Researcher: The target is a bacterial RNA-binding S4 domain-containing protein, or possibly one domain of it: MAKVFQLAREDIRLDALLKEAGIASSGGEAKHLIQSGQVRVDGAVELRRSTRLGPGMTVRVGPHELRLAGPPASPTP

The binder is a nanobody that starts as: QVQLVESGGGLVQAEGSLRLSCLVSGDTFSDSYLGWYRQAPGKQREFVARINPGGSTNYADSVRGRFTISKDNSKKTLYLQMGSLQPEDTAVYYCRLGSSGVYWGQGTQVTVSS

Computed backbone of the complex, before any changes:
Amino acid sequence: MAKVFQLAREDIRLDALLKEAGIASSGGEAKHLIQSGQVRVDGAVELRRSTRLGPGMTVRVGPHELRLAGPPASPTP
Amino acid sequence: QVQLVESGGGLVQAEGSLRLSCLVSGDTFSDSYLGWYRQAPGKQREFVARINPGGSTNYADSVRGRFTISKDNSKKTLYLQMGSLQPEDTAVYYCRLGSSGVYWGQGTQVTVSS
């Protein structure tokens, strides 16, 4: 069952996502997971750690599945 | 410099069809995550459809089976074929390109009358 990851802003780097979700403990671990082909974005392997992800995208790493939800409402009324 | 320009919006009757285009200028297209989002008045921008660099597609549940996303790498153009349109589909539609940066178009209005 996919866990919802709440975005703090409109996008996030893939490596930052893995760190903020607790899947990787460091940037180096995130890089390794990504570049060794263990990360899928919307079902396809993604090797680029700097890829920017946005709302509605799904990320899978081993047993972990994340669905990205959009950021909180804008500060302007 | 990456620029995205949407076109093809307009007024259409319910059950009608419309095809949106998004022309991308700049260095990146074929290796990017390309998608459509929409924002109705008073609502948050929501995901509609996405096509990955490898060609895999994903759709919001609300449009699955009615909308088709596609792209033409040689023309650097992203498309959204919208069928069986309903008044609830009324929104400003934005194209999005995601790579090491994120780029948005200015939006095109789609209005579906009952």

Where is the site?

Modeller: Numbering each chain sequentially, without an antibody scheme, it lies mostly on target loops around Asp11, Asp42, Arg52 and Pro72, plus strand residues Gly56 and Met57. All structures and binding effects here come from computational prediction, with none measured in a laboratory.

Researcher: What happens with binder substitutions p.Arg50Lys in CDR2 and p.Arg96Ala in CDR3?

Modeller: The starting design has no reliable placement on the target, so neither arginine has assignable contacts. The pair is predicted to weaken binding. The mutant's placement is also uncertain, leaving the cause unclear.

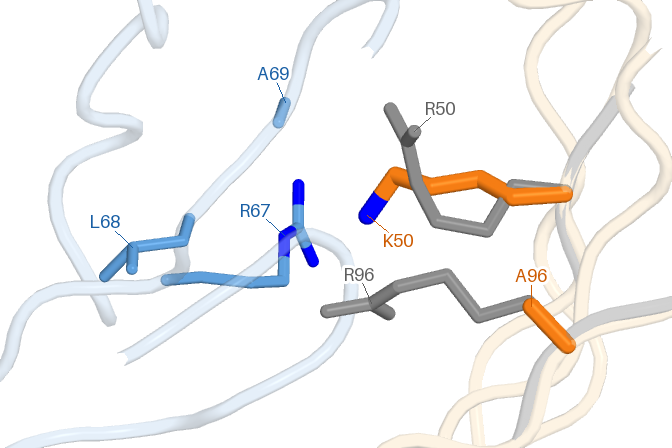
Binder p.Arg50Lys and p.Arg96Ala, old side chains gray and new ones orange, with target Arg67, Leu68 and Ala69 in blue. Dashes in these pictures mark polar contacts in a single prediction; some don't hold up in repeat predictions, and the text doesn't count them.

Researcher: And p.Asp31Asn in CDR1, with p.Ser99Val and p.Ser100Thr in CDR3?

Modeller: The original residues have no known partners. Relative to the start, these substitutions are expected to hurt. They remove a charge and add branched side chains, but no dependable interface shows whether either matters.

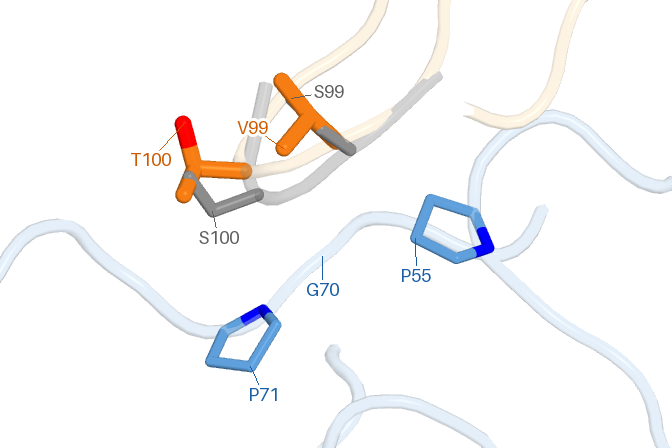
Binder p.Ser99Val and p.Ser100Thr with target Pro55, Gly70 and Pro71.

Researcher: What about p.Tyr33Phe in CDR1 and p.Asn58Ile in CDR2?

Modeller: Again the old contacts are unknown, and the combination is predicted to impair binding. Both side chains lose hydrogen-bonding groups, although the mutant's position is too uncertain to identify a lost bond.

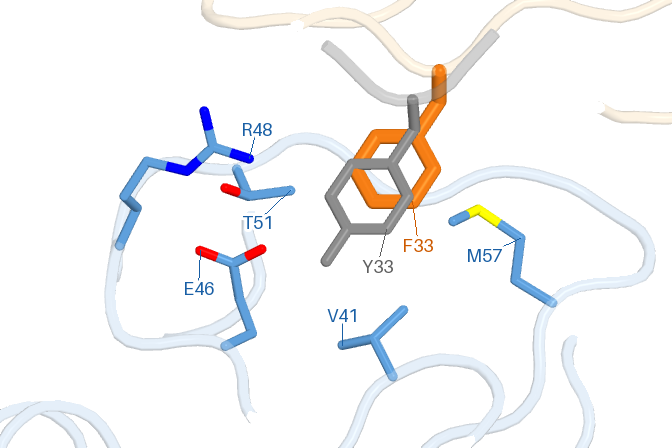
Binder p.Tyr33Phe with target Val41, Glu46, Thr51 and Met57.

Researcher: How do p.Arg50Asn, p.Asn52Phe and p.Arg96Ile fare?

Modeller: Replacing these CDR2 and CDR3 residues, whose partners are undefined, is predicted to weaken binding. The loops become less positive and more hydrophobic, without settling convincingly on the target.

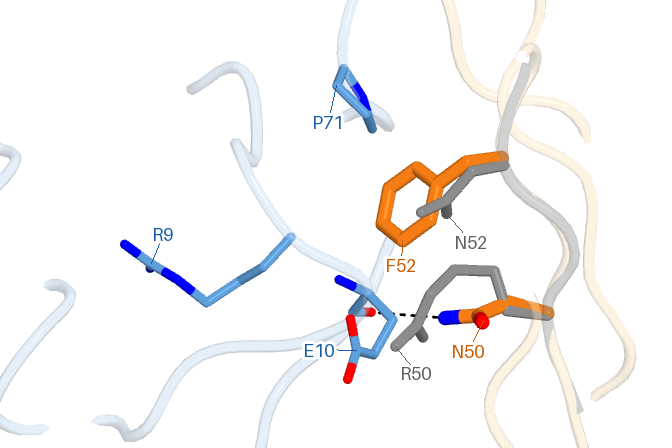
Binder p.Arg50Asn and p.Asn52Phe with target Arg9, Glu10 and Pro71.

Researcher: And p.Asp31Ser with p.Val102Leu in CDR3?

Modeller: Neither original residue can be placed against the target. This mutant is expected to hurt binding, with no trustworthy contacts to explain why. The start remains the best design so far.

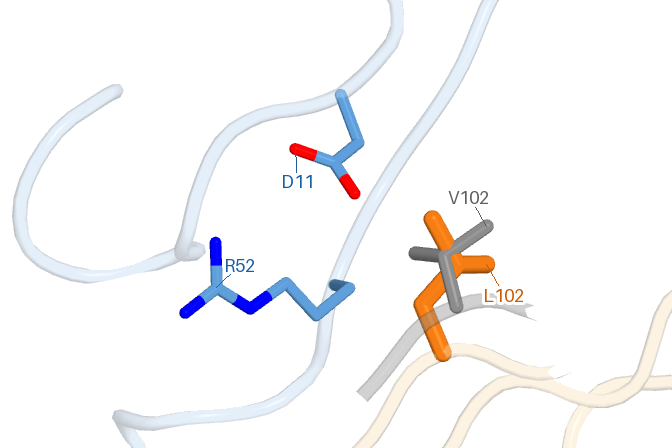
Binder p.Val102Leu with target Asp11 and Arg52.

Researcher: What do p.Arg50Tyr, p.Asn52Arg and p.Ser100Asp do?

Modeller: They replace residues without established contacts, and together they are predicted to improve binding. All three carry forward, and a defined interface appears. Binder Tyr50 hydrogen-bonds to target Asp42 and rests against it and Met57. Binder Arg52 bonds to the backbone of target Val41 and lies against Asp42 and Ala44. Binder Asp100 only grazes target Ser50 and Arg52. Tyrosine plausibly suits its mixed patch, offering a hydroxyl to the carboxylate and a ring to the methionine, though its contribution is not isolated.

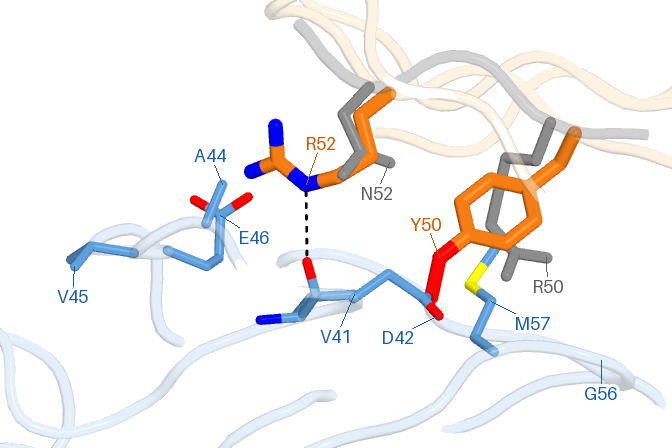
Binder p.Arg50Tyr and p.Asn52Arg with target Val41, Asp42, Ala44 and Met57.

Researcher: From there, what about p.Tyr50Lys, p.Arg52Tyr and p.Ser99Tyr?

Modeller: Binder Tyr50 and Arg52 hold the patch around target Asp42, while binder Ser99 shares a backbone-to-backbone hydrogen bond with target Arg52. Replacing them is predicted to weaken binding sharply. The defined arrangement disappears, perhaps because both CDR2 contacts change at once.

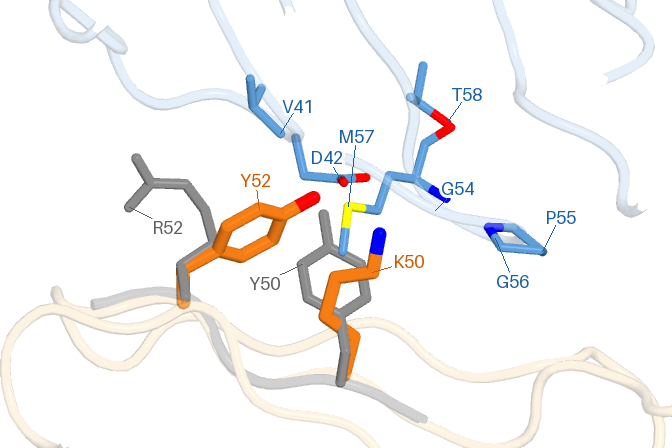
Binder p.Tyr50Lys and p.Arg52Tyr with target Val41, Asp42 and Met57.

Researcher: And p.Tyr33Leu, p.Tyr50Trp and p.Ser99Lys?

Modeller: Binder Tyr33 nestles against target Val41, Glu46, Thr51, Leu53 and Met57, hydrogen-bonding to Glu46. The other two touch target Asp42, Met57 and Arg52. This set is expected to hurt greatly, and the mutant has no clear placement. Leucine lacks tyrosine's reach and hydroxyl, and tryptophan may fit poorly beside target Asp42.

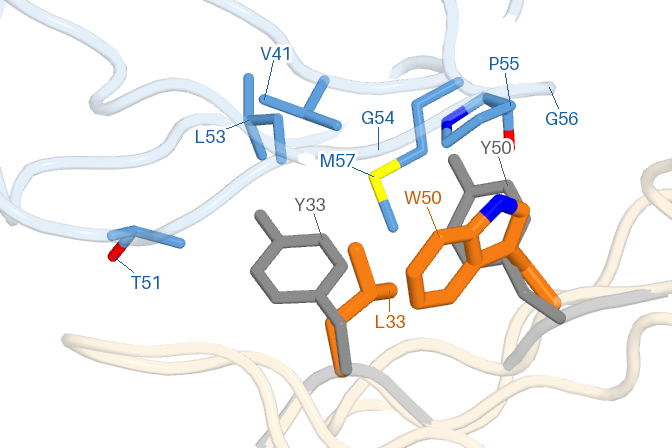
Binder p.Tyr33Leu and p.Tyr50Trp with target Val41, Thr51, Leu53 and Met57.

Researcher: What follows from p.Tyr50Asn, p.Arg52Gly and p.Ser99Pro?

Modeller: The old residues engage the target's Asp42 patch and Arg52 backbone. These substitutions are predicted to impair binding severely, leaving no reliable interface. The smaller CDR2 residues probably sacrifice packing, while proline restricts CDR3 and has no backbone hydrogen to donate.

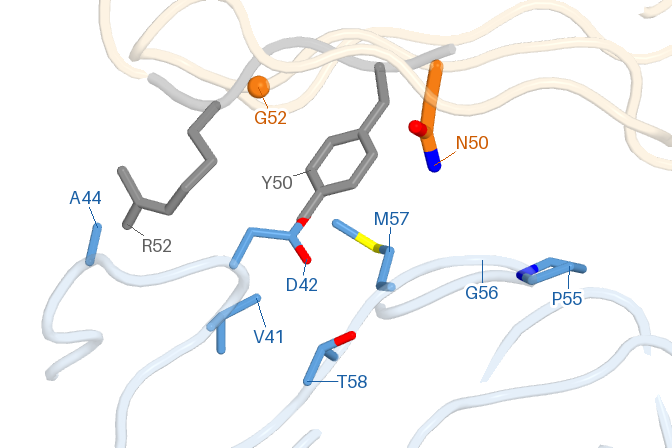
Binder p.Tyr50Asn and p.Arg52Gly with target Val41, Asp42, Ala44 and Met57.

Researcher: How about p.Asn58Val, p.Ser99Thr and p.Asp100Lys?

Modeller: Binder Asn58 hydrogen-bonds to target Asp42, Ser99 bonds to target Arg52, and Asp100 makes only glancing contact. The trio is predicted to strengthen binding and becomes the best design so far. Val58 now leans on target Asp42, Thr99 keeps the backbone bond, and Lys100 adds a hydrogen bond from its backbone to target Arg52. A better-seated CDR3 may contribute, but the three effects cannot be separated.

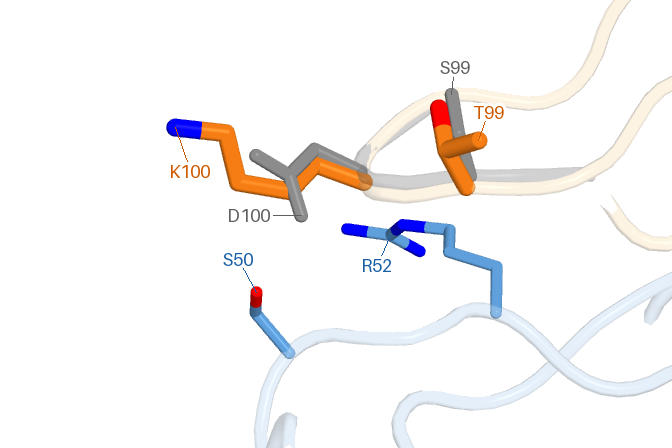
Binder p.Ser99Thr and p.Asp100Lys with target Ser50 and Arg52.

Researcher: On that background, what do p.Ser56His, p.Lys100Leu and p.Val102Arg do?

Modeller: Binder Ser56, in CDR2, has no consistent partner, Lys100 bonds to target Arg52, and Val102 sits against target Asp11 and Arg52. The combination is expected to hurt badly. The binder loses its clear position, possibly because a long, positive side chain at 102 crowds or repels target Arg52.

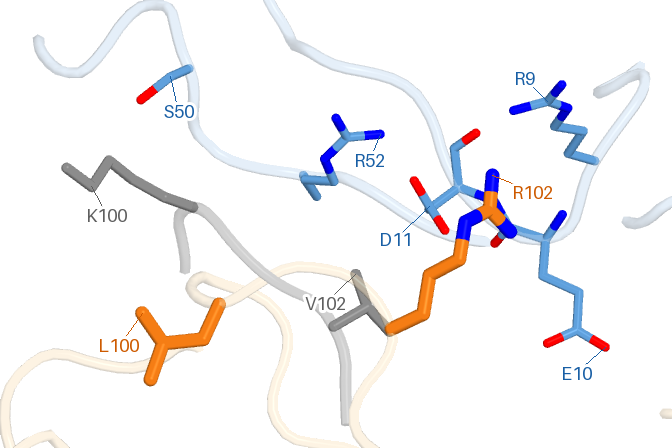
Binder p.Lys100Leu and p.Val102Arg with target Asp11, Ser50 and Arg52.

Researcher: And p.Tyr50Leu, p.Thr99Asn and p.Lys100Glu?

Modeller: Binder Tyr50 spans target Asp42 and Met57, and the other two use their backbones to bond to target Arg52. Together the substitutions are predicted to weaken binding. Leu50 keeps target Met57 but loses Asp42, and binder Arg52 loses its bond to target Val41. Asn99 preserves its backbone bond, while Glu100 switches to bonding with target Ser50. That new contact may not make up for a looser CDR2.

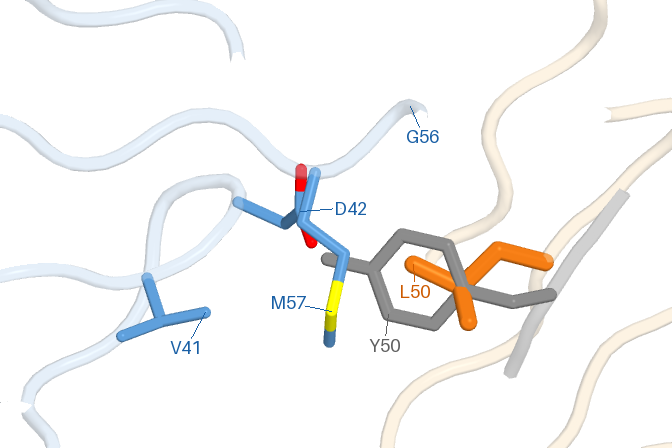
Binder p.Tyr50Leu with target Val41, Asp42, Gly56 and Met57.

Researcher: What about p.Ser56Ala with p.Val102Pro?

Modeller: Of the two, only binder Val102 steadily touches the target, at Asp11 and Arg52. The pair is predicted to impair binding greatly, and no dependable placement remains. Proline may distort CDR3, though an effect of alanine cannot be excluded.

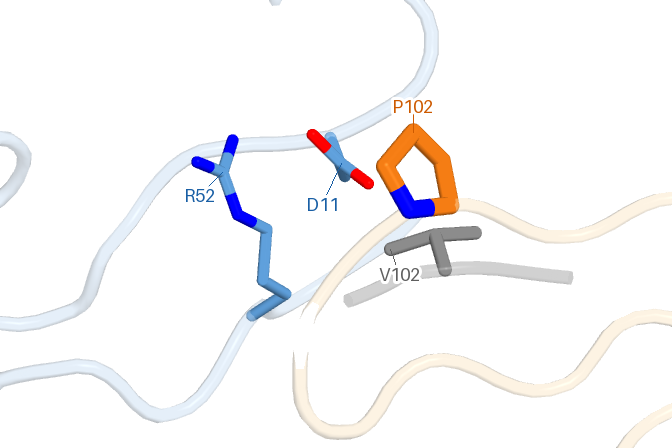
Binder p.Val102Pro with target Asp11 and Arg52.

Researcher: How do p.Tyr33Gly, p.Tyr50Ala and p.Arg96Tyr fare?

Modeller: The binder's two tyrosines cover target Met57 and bond to Glu46 and Asp42, while binder Arg96 hydrogen-bonds to the backbone of target Arg52. Losing all three is expected to hurt severely. The complex becomes uncertain, plausibly because removing both rings strips away much of the contact surface.

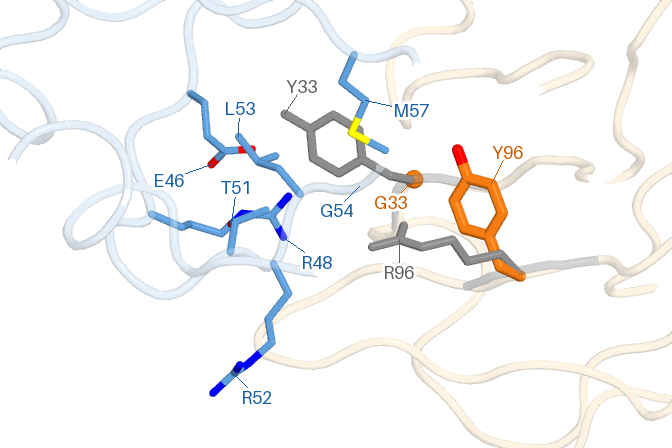
Binder p.Tyr33Gly and p.Arg96Tyr with target Glu46, Thr51, Arg52 and Met57.

Researcher: And p.Tyr33Gly paired with p.Val58Phe?

Modeller: Binder Tyr33 lies against target Val41, Glu46, Thr51 and Met57, and binder Val58 against target Asp42. This is predicted to weaken binding drastically. Even with Tyr50 retained, the binder cannot be placed reliably. Glycine probably leaves a gap, and phenylalanine may add crowding.

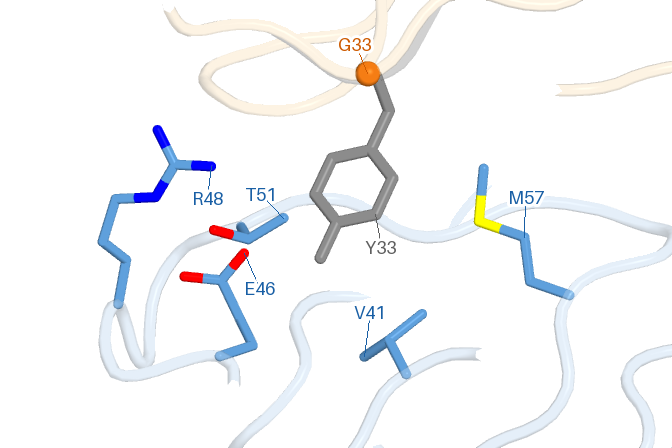
Binder p.Tyr33Gly with target Val41, Glu46, Thr51 and Met57.

Researcher: What happens with p.Tyr50Arg, p.Arg52Asn and p.Lys100Ser?

Modeller: The current residues contact the target's Asp42 patch and Arg52. Restoring the starting ones is predicted to impair binding. Binder Arg50 forms a salt bridge with target Asp42, bonds to the Gly56 backbone and touches Met57, and binder Ser100 keeps the backbone bond. However, Asn52 reaches only target Asp42, and framework Phe47 loses contact with target Pro55. The salt bridge apparently does not offset the losses elsewhere.

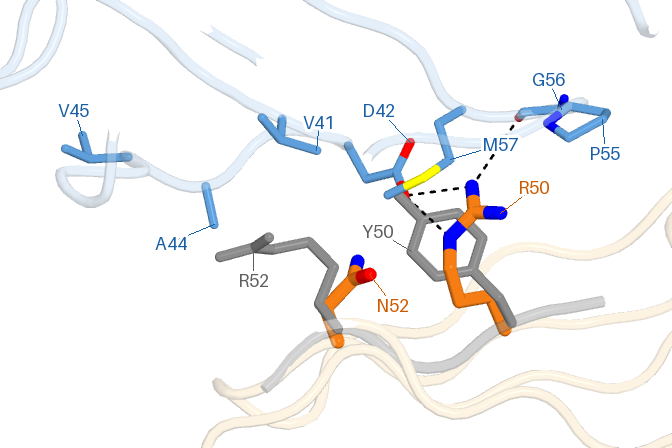
Binder p.Tyr50Arg and p.Arg52Asn with target Asp42, Pro55, Gly56 and Met57.

Researcher: And p.Tyr50Thr with p.Gly98Lys?

Modeller: Binder Tyr50 engages target Asp42 and Met57, whereas Gly98 in CDR3 just brushes target Arg52. These substitutions are expected to hurt considerably, leaving no well-defined complex. Threonine is probably too short to replace tyrosine, and lysine may put bulk and like charge beside target Arg52.

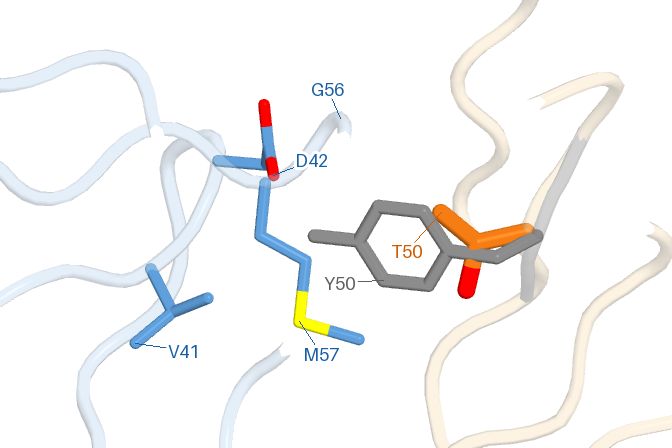
Binder p.Tyr50Thr with target Val41, Asp42, Gly56 and Met57.

Researcher: What about p.Ser56Gly with p.Lys100Asp?

Modeller: Binder Ser56 has no steady contact, and Lys100 bonds through its backbone to target Arg52. The pair is predicted to strengthen binding greatly, and both are kept. Asp100 retains that bond and settles against target Ser50. Gly56 still has no regular partner, and binder Arg52 loses its bond to target Val41. These contacts hardly explain so large a gain. Glycine may ease the CDR2 turn, and aspartate may suit the nearby target arginine, but an earlier favorable mutant includes the opposite swap at 100, so no charge preference is established.

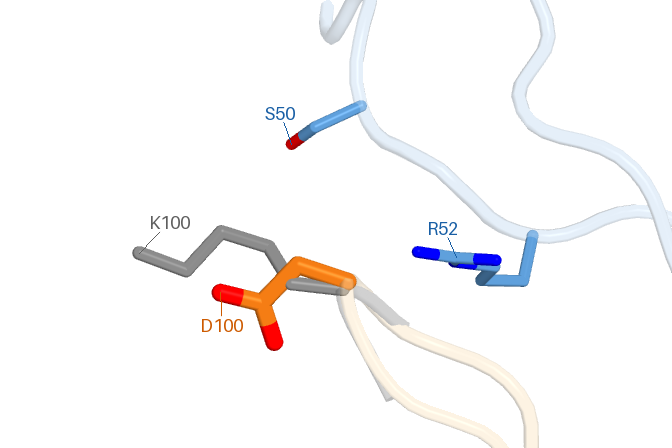
Binder p.Lys100Asp with target Ser50 and Arg52.

Researcher: Which design is best overall?

Modeller: That mutant, with this sequence: QVQLVESGGGLVQAEGSLRLSCLVSGDTFSDSYLGWYRQAPGKQREFVAYIRPGGGTVYADSVRGRFTISKDNSKKTLYLQMGSLQPEDTAVYYCRLGTDGVYWGQGTQVTVSS

Relative to the start, it carries p.Arg50Tyr, p.Asn52Arg, p.Ser56Gly, p.Asn58Val, p.Ser99Thr and p.Ser100Asp. Together they are predicted to improve binding greatly, with moderate confidence in the modelled interface.

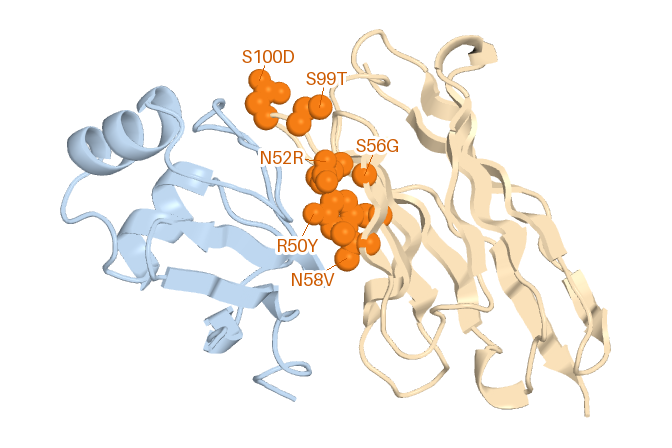
The whole final complex, with the target pale blue, the binder pale orange and side chains that differ from the start as orange spheres.

Researcher: What does this target want from a binder?

Modeller: The predictions favor tyrosines at binder positions 33 and 50, each resting on target Met57 while hydrogen-bonding to a target acid, Glu46 or Asp42 respectively. A long arginine at binder 52 and a compact valine at 58 also flank target Asp42, the arginine now bonding to its backbone.

In CDR3, they favor contacts around target Arg52: Arg96 bonding to its backbone, backbone bonds from Thr99 and Asp100, and a small hydrophobic Val102 alongside. Binder Asp100 is favored together with a flexible Gly56. The framework extends the interface, with Tyr37 and Phe47 on target Pro55, Gln44 along target Pro71 to Ala73, and Arg45 in a salt bridge with target Glu10.

The predictions argue against shrinking either central tyrosine, placing proline at binder 99 or 102, or adding long positive side chains at 98 or 102. Because every mutant combines substitutions, each of these single-position preferences remains an inference.